Mutations in a minibinder against RuvC

The target was the crossover junction endodeoxyribonuclease RuvC from Candidatus Saccharibacteria.

Target sequence: MRILGIAPGTGICGFGVIEVKQTGRAKMIDNGVIATPPHTPLSERLLDIYESMHEIIKLNKPDCVSIEKLFFTKNITTGISVAEARGVVLLVCKQHELPTFEYTPNEIKKTMTGYGSADKKQMQEMVKLHLDLASVPKPDDAADALAAAITHSLMHRF

Starting binder sequence: MLFLRDPEEAGGKAVHVYMRTPRGVQIYRYLTLEQAREKVEKTKDPETKERWRFVERFLIMLQQ

Here is the predicted structure of the unmutated complex.
């Protein structure tokens, strides 16, 4: 079973693909980011996300998608841009008929570390441990996407 | 622009880059910082050169 994890954003969108074996152990298949230069107009950044999502799905053939559910703060401009990127991701997933699942950052942290208040370093070390990686994934957005995928594998095992 | 990493074989020092161009998707496997710098230097088209500069900056960030 292959799970595509997504950490959505407009300037940088993390993705990670894991394969979960019958034993429940997970292996990283693919990991990276969709990133655009900071001067890129929003519509072009969204098109880049759209086209890149199609390629990630074609390459990895995931069975489902786990998306980090970002909580909006009072910063409407930032939240709106993230919501727009998330919308594009959901659209592509629907076009590929992929089941989607959402997890909050607190749910991911609690699942990964046992504590919803875990710091970034603790969560990244748990990603490395769960996937038996040689090093902590970088950048942070790529690690966040893997954490979302691992969370789904643990929350939905049965 | 899509960056793919090979975390076990590359140790964070190289990426697979999927770059969209008018001709389609160009794939660069195990692209190193040195190779990205060569692409920046050799590319004459300003838009394509800026894309390679972005790739270069991304690779620098991964090595920090």
């Amino acid at each position: 079973m292959r799970i595509l994890g997504i950490a959505p954003g407009t300037g940088i969108c993390g993705f990670g693909v894991i394969e979960v074996k019958q034993t429940g152990r997970a292996k990283m298949i693919d990991n990276g980011v969709i990133a655009t230069p900071p001067h890129t107009p929003l519509s072009e950044r969204l098109l880049d996300i759209y086209e890149s999502m199609h390629e990630i799905i074609k390459l990895n053939k995931p069975d489902c998608v786990s998306i980090e559910k970002l909580f909006f703060t009072k910063n409407i401009t930032t939240g709106i841009s993230v919501a727009e990127a998330r919308g594009v991701v959901l659209l592509v997933c629907k076009q590929h008929e992929l089941p989607t699942f959402e997890y909050t950052p607190n749910e991911i942290k609690k699942t990964m570390t046992g504590y919803g208040s875990a710091d970034k370093k603790q969560m990244q070390e748990m990603v490395k441990l769960h996937l038996d990686l040689a090093s902590v994934p970088k950048p942070d957005d790529a690690a966040d996407a893997l954490a979302a995928a691992i969370t789904h594998s643990l929350m939905h095992r049965f | 622009m899509l960056f793919l990493r090979d975390p076990e074989e590359a140790g964070g020092k190289a990426v697979h880059v999927y770059m969209r161009t008018p001709r389609g998707v160009q794939i660069y496997r195990y692209l190193t910082l040195e190779q990205a710098r060569e692409k920046v230097e050799k590319t004459k088209d300003p838009e394509t050169k800026e894309r390679w500069r972005f790739v270069e900056r991304f690779l620098i960030m991964l090595q920090q």

All structures and changes in binding described here were computed, not measured.

The first mutant, R5D, replaced an arginine in the binder's first strand that paired backbone to backbone with target Asn31 and hydrogen bonded to the backbone of target Lys138. Predicted binding was weaker. The mutant could not be placed reliably, though repulsion from the target's nearby Asp30 was a plausible cause.

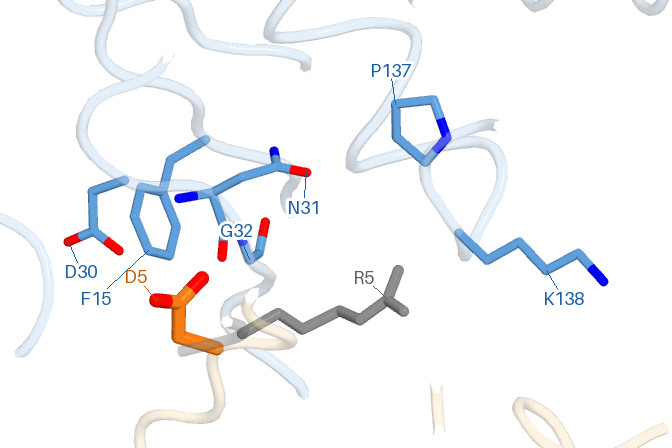
R5D overlaid on the earlier pose, with the old side chain gray, the new one orange and target residues, including Asp30, Asn31 and Lys138, blue. Each close-up shows one of several predicted models, with close polar atoms joined by dashes; the text goes by what most predictions agree on, which may be fewer bonds.

In the same strand, F3D changed a phenylalanine that lay against target Val33 and Ala35 and shared a backbone hydrogen bond with Val33. This ranked worse than the start. No dependable pose emerged; a small charged group probably suited that nonpolar surface poorly.

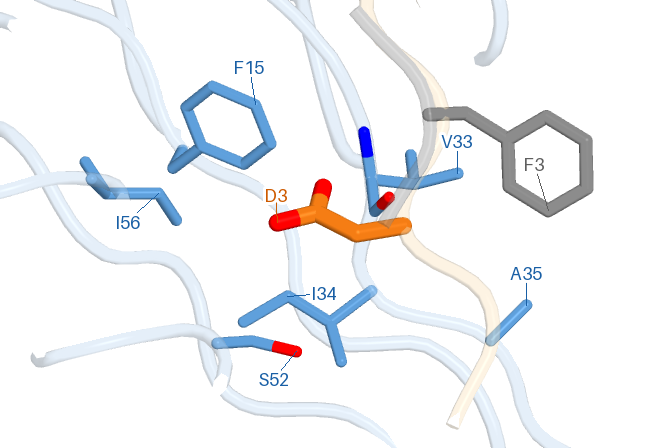
F3D with target Phe15, Val33 and Ala35.

F54I put a smaller, branched side chain in the binder's second helix, where Phe54 had rested on target Ala35, Thr36 and Pro37. Computed binding went up sharply, and this became the best design so far. Ile54 touched only Pro37, but the binder's first strand slid along the target by one residue. Binder Leu4 now paired with target Val33 and binder Asp6 with target Asn31, while binder Leu2 and Phe3 reached target Ala35 and Leu59, respectively. Removing the bulky ring may have let the strand settle into a better register.

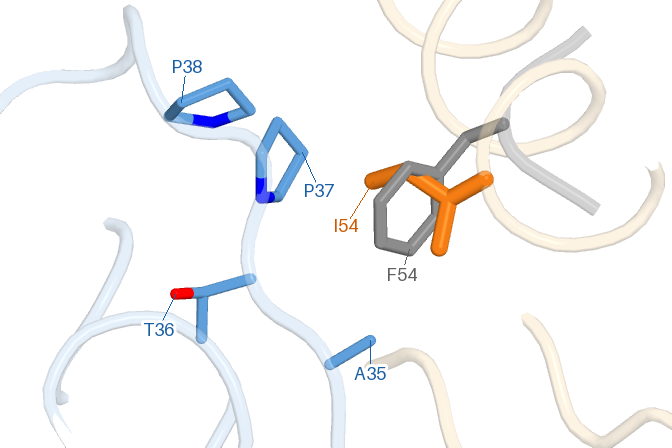
F54I beside target Ala35, Thr36 and Pro37.

On that background, R5Y+D6Q altered binder Arg5, now salt bridged to target Asp30, and binder Asp6, the backbone partner of target Asn31. The mutant was predicted to bind much more weakly. Tyr5 contacted target Phe15, Asp30 and Leu59, and Gln6 kept the pairing while adding hydrogen bonds to target Asn31 and the Lys138 backbone. The lost salt bridge may have outweighed these additions, but neither mutation was tested alone.

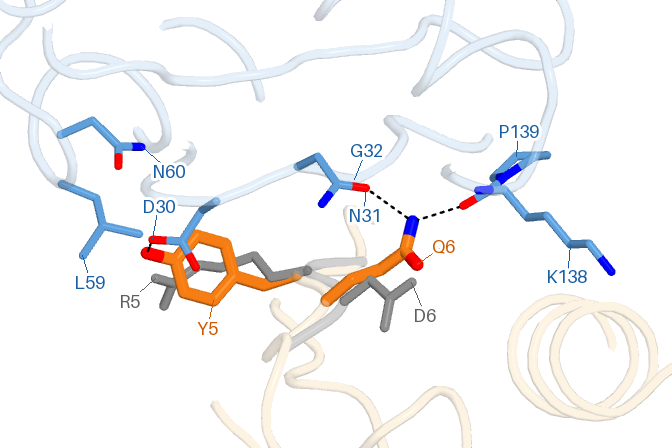
R5Y+D6Q with target Asp30, Asn31, Leu59 and Lys138.

L4H exchanged the binder leucine that met target Val33 through both backbone and side chain. It ranked far worse, and its position on the target was uncertain. A polar imidazole was presumably a poor cross-strand neighbor for valine.

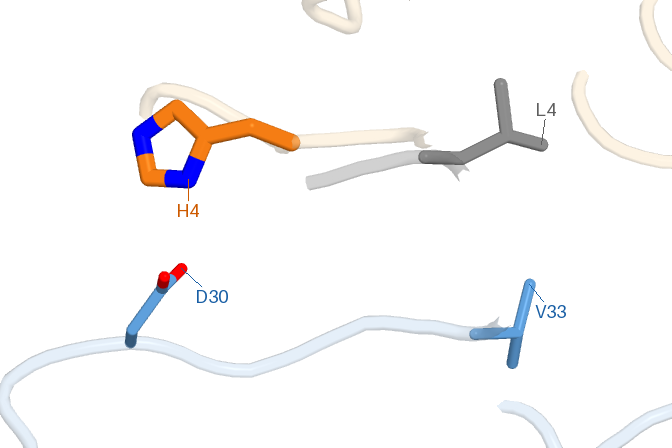
L4H overlaid on the earlier pose, with target Asp30 and Val33.

R5D was then made in the Ile54 design, where the binder arginine formed its salt bridge with target Asp30. Computed binding went down steeply, leaving no trustworthy pose. Aspartate would have turned an attractive pair into two neighboring acids, which likely explained the loss.

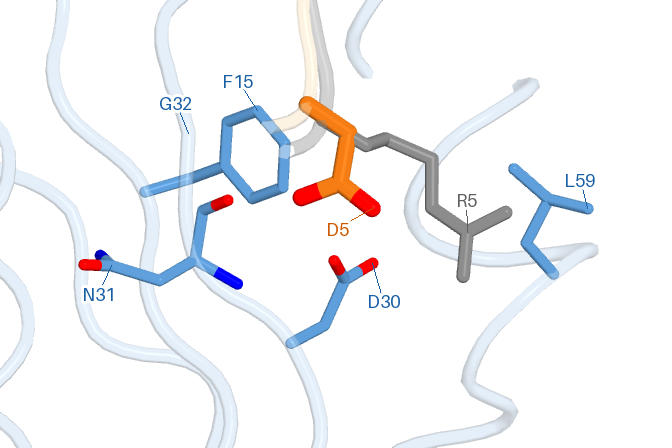
R5D overlaid on the earlier pose, with target Phe15, Asp30 and Leu59.

In the binder's second strand, R20F replaced an arginine that formed a salt bridge with Glu51 on a target helix. The mutation was predicted to destabilize the complex greatly. There was no reliable structure to inspect, but a phenyl ring could not have supplied the countercharge that this acidic surface seemed to favor.

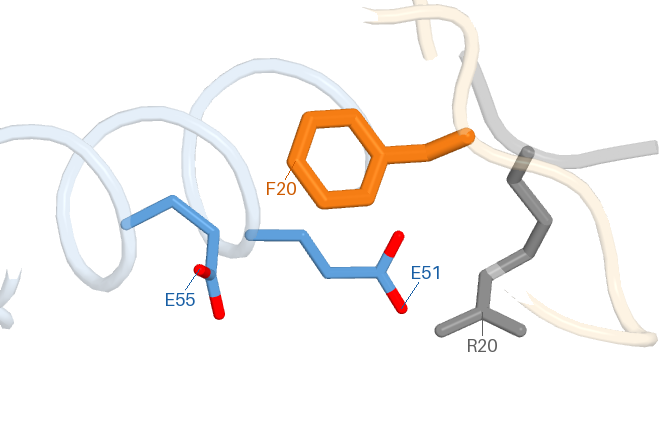
R20F near target Glu51 and Glu55.

R51N shortened and neutralized binder Arg51, which reached from the second helix to form a salt bridge with target Asp48. Predicted binding was much weaker. The binder's placement was unresolved; asparagine was perhaps too short to reach the aspartate or offer useful packing instead.

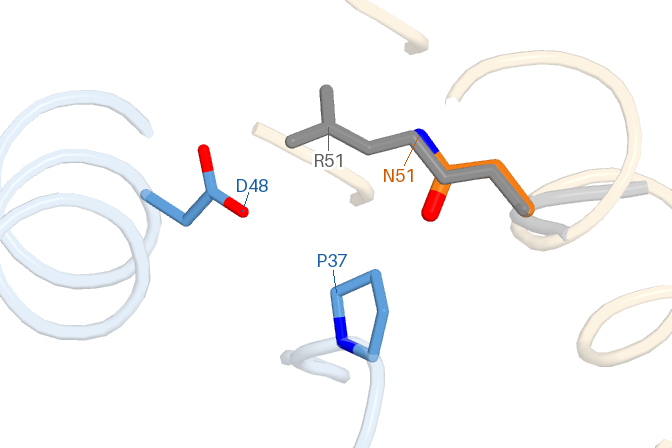
R51N overlaid on the earlier pose, with target Pro37 and Asp48.

E47K+R51Y replaced that same partner of target Asp48, together with binder Glu47, which sat near the like charge of target Glu44. The pair was predicted to stabilize the complex, and both joined Ile54 in the best design so far. Tyr51 hydrogen bonded to Asp48 and leaned on target Pro37, while Lys47 only grazed Glu44 and Asp48. Binder Glu8 lost its packing against target Met28. Relief of charge repulsion, the tyrosine's mix of packing and hydrogen bonding, or both could have accounted for the gain.

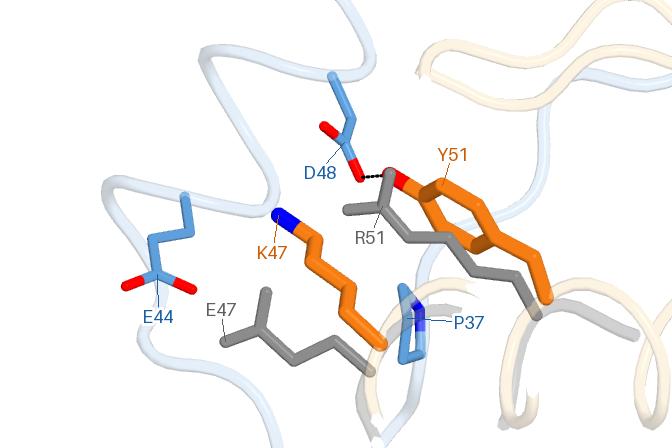
E47K+R51Y with target Pro37, Glu44 and Asp48.

F3Q changed binder Phe3, which in the shifted register sat among target Phe15, Ile34, Ser52, Glu55 and Ile56. Computed binding went down by a wide margin, and no convincing pose was found. This largely hydrophobic groove between the target's sheet and helix probably offered too little to an amide that would have to shed water to enter.

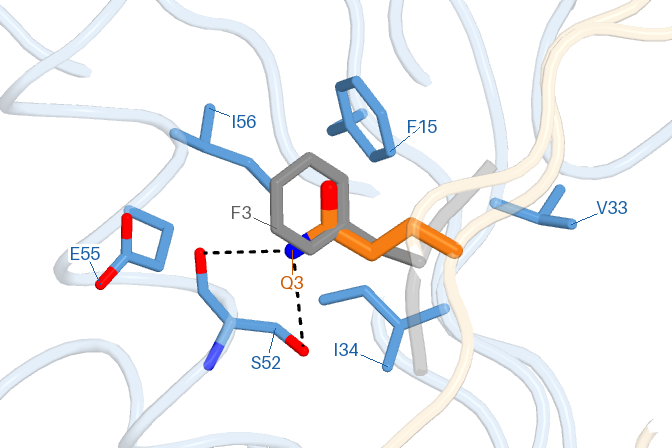
F3Q among target Phe15, Ile34, Ser52 and Ile56.

D6F placed a ring where binder Asp6 had contributed only a backbone hydrogen bond to target Asn31. The mutant was predicted to bind more tightly and was carried forward as the best design so far. Phe6 preserved the bond and covered target Gly32, Val33 and Pro139. Elsewhere, binder Glu8 regained target Met28, and binder Phe58 reached target Ile12. The ring seemed to fill a nonpolar patch that aspartate had left unused.

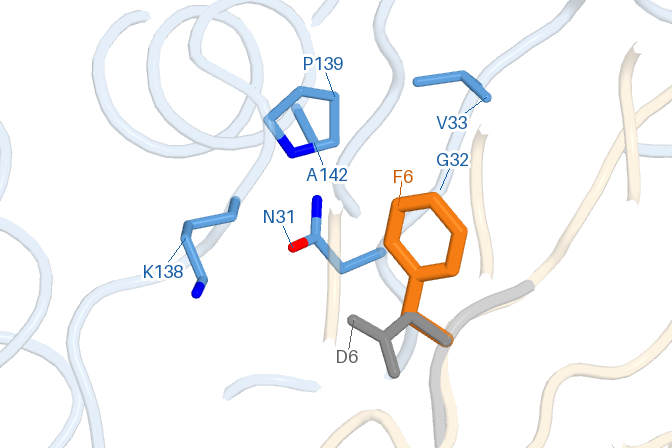
D6F with target Asn31, Gly32, Val33 and Pro139.

F58I trimmed the ring in the binder's second helix that contacted target Ile12, Val33 and Pro139. Predicted binding was essentially unchanged, and Phe58 stayed. Ile58 made only glancing contact with target Val33 and Ala35. New packing of binder Leu2 against target Ala35, and of binder Phe6 against target Asn31, may have compensated.

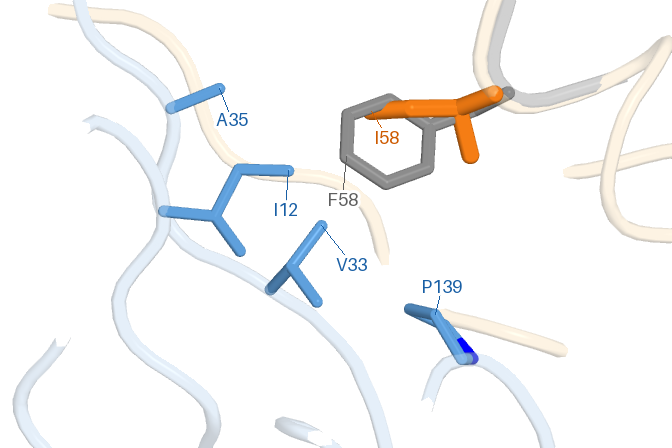
F58I with target Ile12, Val33, Ala35 and Pro139.

K47R kept the positive charge of binder Lys47, which lay at the edge of contact with target Glu44 and Asp48. It ranked about the same, so lysine was retained. Arg47 did form salt bridges with both acids, and the contacts alone did not explain the lack of benefit. Competition from water may have left those bridges worth little.

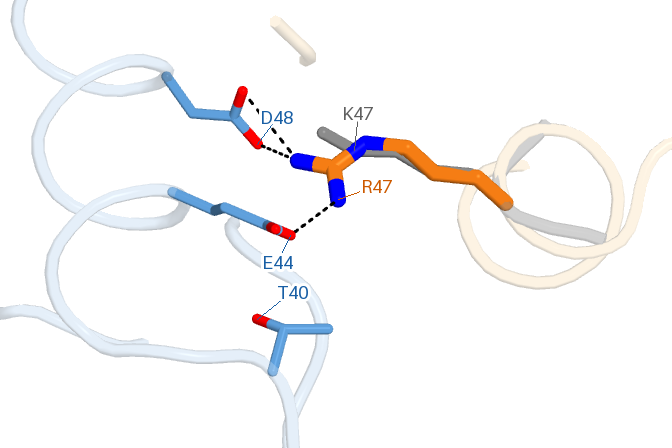
K47R near target Glu44 and Asp48.

F6W+F58R changed two binder rings that shared target Val33 and Pro139, with Phe6 also touching target Gly32 and Phe58 target Ile12. Computed binding went down. Trp6 held on to target Asn31 and Pro139 but no longer covered Gly32 or Val33. Arg58 kept Ile12 and formed a salt bridge with target Asp141, while binder Met61 lost Pro139. Thinner hydrophobic packing was the likely cost, though it could not be assigned to either mutation.

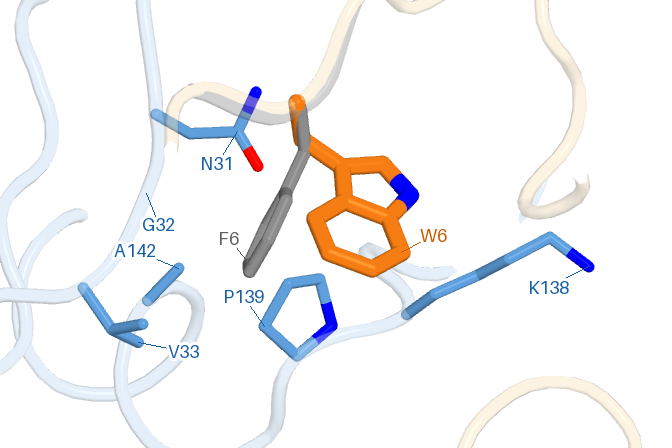
F6W, from F6W+F58R, with target Asn31, Val33 and Pro139.

L4I swapped binder Leu4, the strand partner of target Val33, for its isomer. The ranking hardly moved, and Leu4 remained. Ile4 preserved both the backbone bond and the packing, while target Leu59 traded contact with binder Phe3 and Tyr18 for binder Arg5. Set beside L4H, this suggested that aliphatic character mattered more here than exact shape.

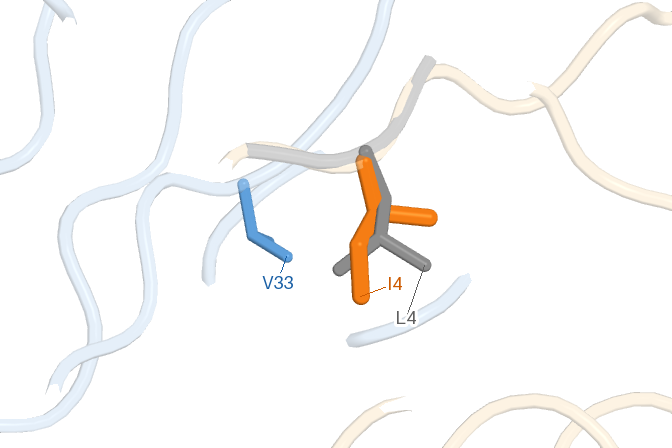
L4I opposite target Val33.

F3I replaced the binder ring lodged among target Phe15, Ile34, Ser52, Glu55, Ile56 and Leu59. Computed binding stayed about level, and the mutation was not kept. Ile3 fell short of Ile34 and Leu59 but touched the rest, and binder Leu2 picked up target Ala35. Given the glutamine result, the groove appeared to need a hydrophobic occupant, though not necessarily an aromatic one.

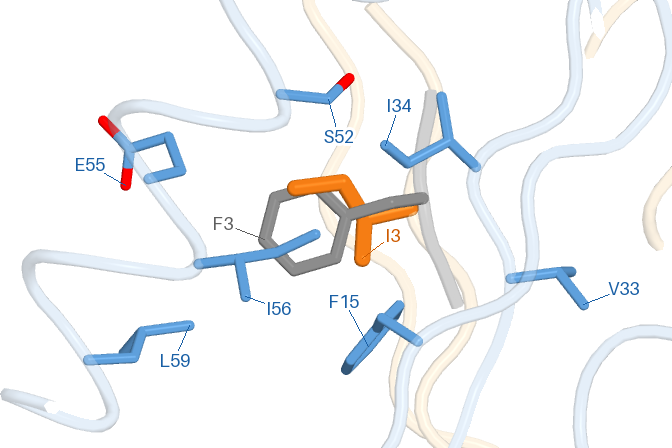
F3I among target Phe15, Ile34, Ile56 and Leu59.

M1I+E8V altered the loops at either end of the binder's first strand. Met1 had lain along target Glu51, Ser52 and Glu55 with its backbone bonded to target Asp48, and Glu8 had touched target Met28 and hydrogen bonded to the backbone of target Ala134. Predicted binding was far weaker. Ile1 retained only Asp48 and Glu51, and Val8 lost the hydrogen bond and scarcely reached Met28. Binder Arg20 also stopped packing against target Glu51, although binder Leu2 and Phe58 gained target Ala35. Loosening either end of the strand, or both, could have been responsible.

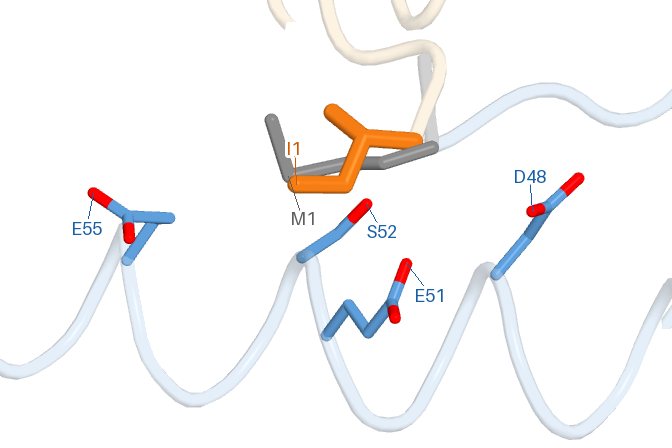
M1I, from M1I+E8V, with target Asp48, Glu51, Ser52 and Glu55.

F6E put an acid in place of the binder ring that covered target Gly32, Val33 and Pro139. The mutant ranked worse. Glu6 kept only the backbone bond to target Asn31, binder Glu8 lost its bond to target Ala134, and binder Phe58 lost target Ile12. This mirrored D6F and supported the idea that the patch favored a nonpolar side chain.

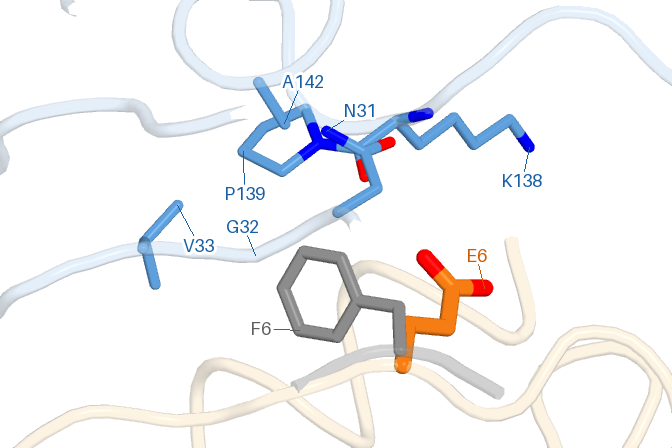
F6E with target Asn31, Gly32, Val33 and Pro139.

The best design overall carried D6F+E47K+R51Y+F54I. It ranked far better than the start, and its interface was predicted with confidence.

Final binder sequence: MLFLRFPEEAGGKAVHVYMRTPRGVQIYRYLTLEQAREKVEKTKDPKTKEYWRIVERFLIMLQQ

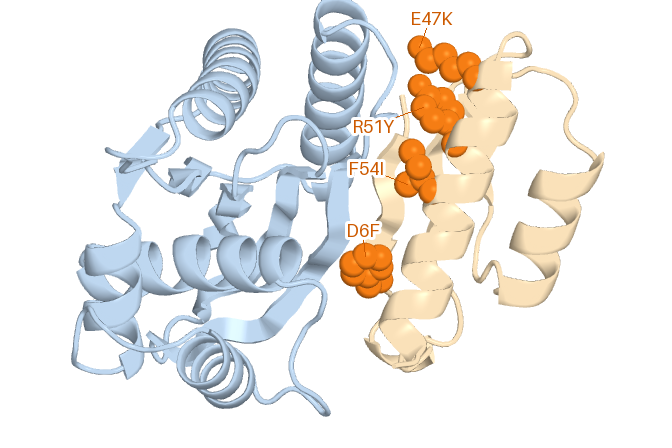
The whole final complex, with the target pale blue, the binder pale orange and the side chains that differ from the start as orange spheres.

Taken together, the predictions favored a binder strand whose residues 2, 4 and 6 paired with the backbone of target Ala35, Val33 and Asn31. Along it, they favored phenylalanine or isoleucine at position 3 for the groove by target Phe15 and Ile56, leucine or isoleucine at 4, and phenylalanine at 6 against target Val33 and Pro139. In the binder's second helix, isoleucine was much preferred to phenylalanine at 54, beside target Pro37, whereas 58 accepted either.

Around that core, the predictions favored partners for the target's acids: binder Arg5 for Asp30, binder Arg20 for Glu51, and binder Tyr51 with lysine or arginine at 47 for Asp48 and Glu44. They argued against polar side chains at binder positions 3 and 4, acids at 5 and 6, phenylalanine at 20 and asparagine at 51, as well as the combinations R5Y+D6Q, F6W+F58R and M1I+E8V. Added hydrogen bonds or salt bridges were no guarantee of stronger predicted binding.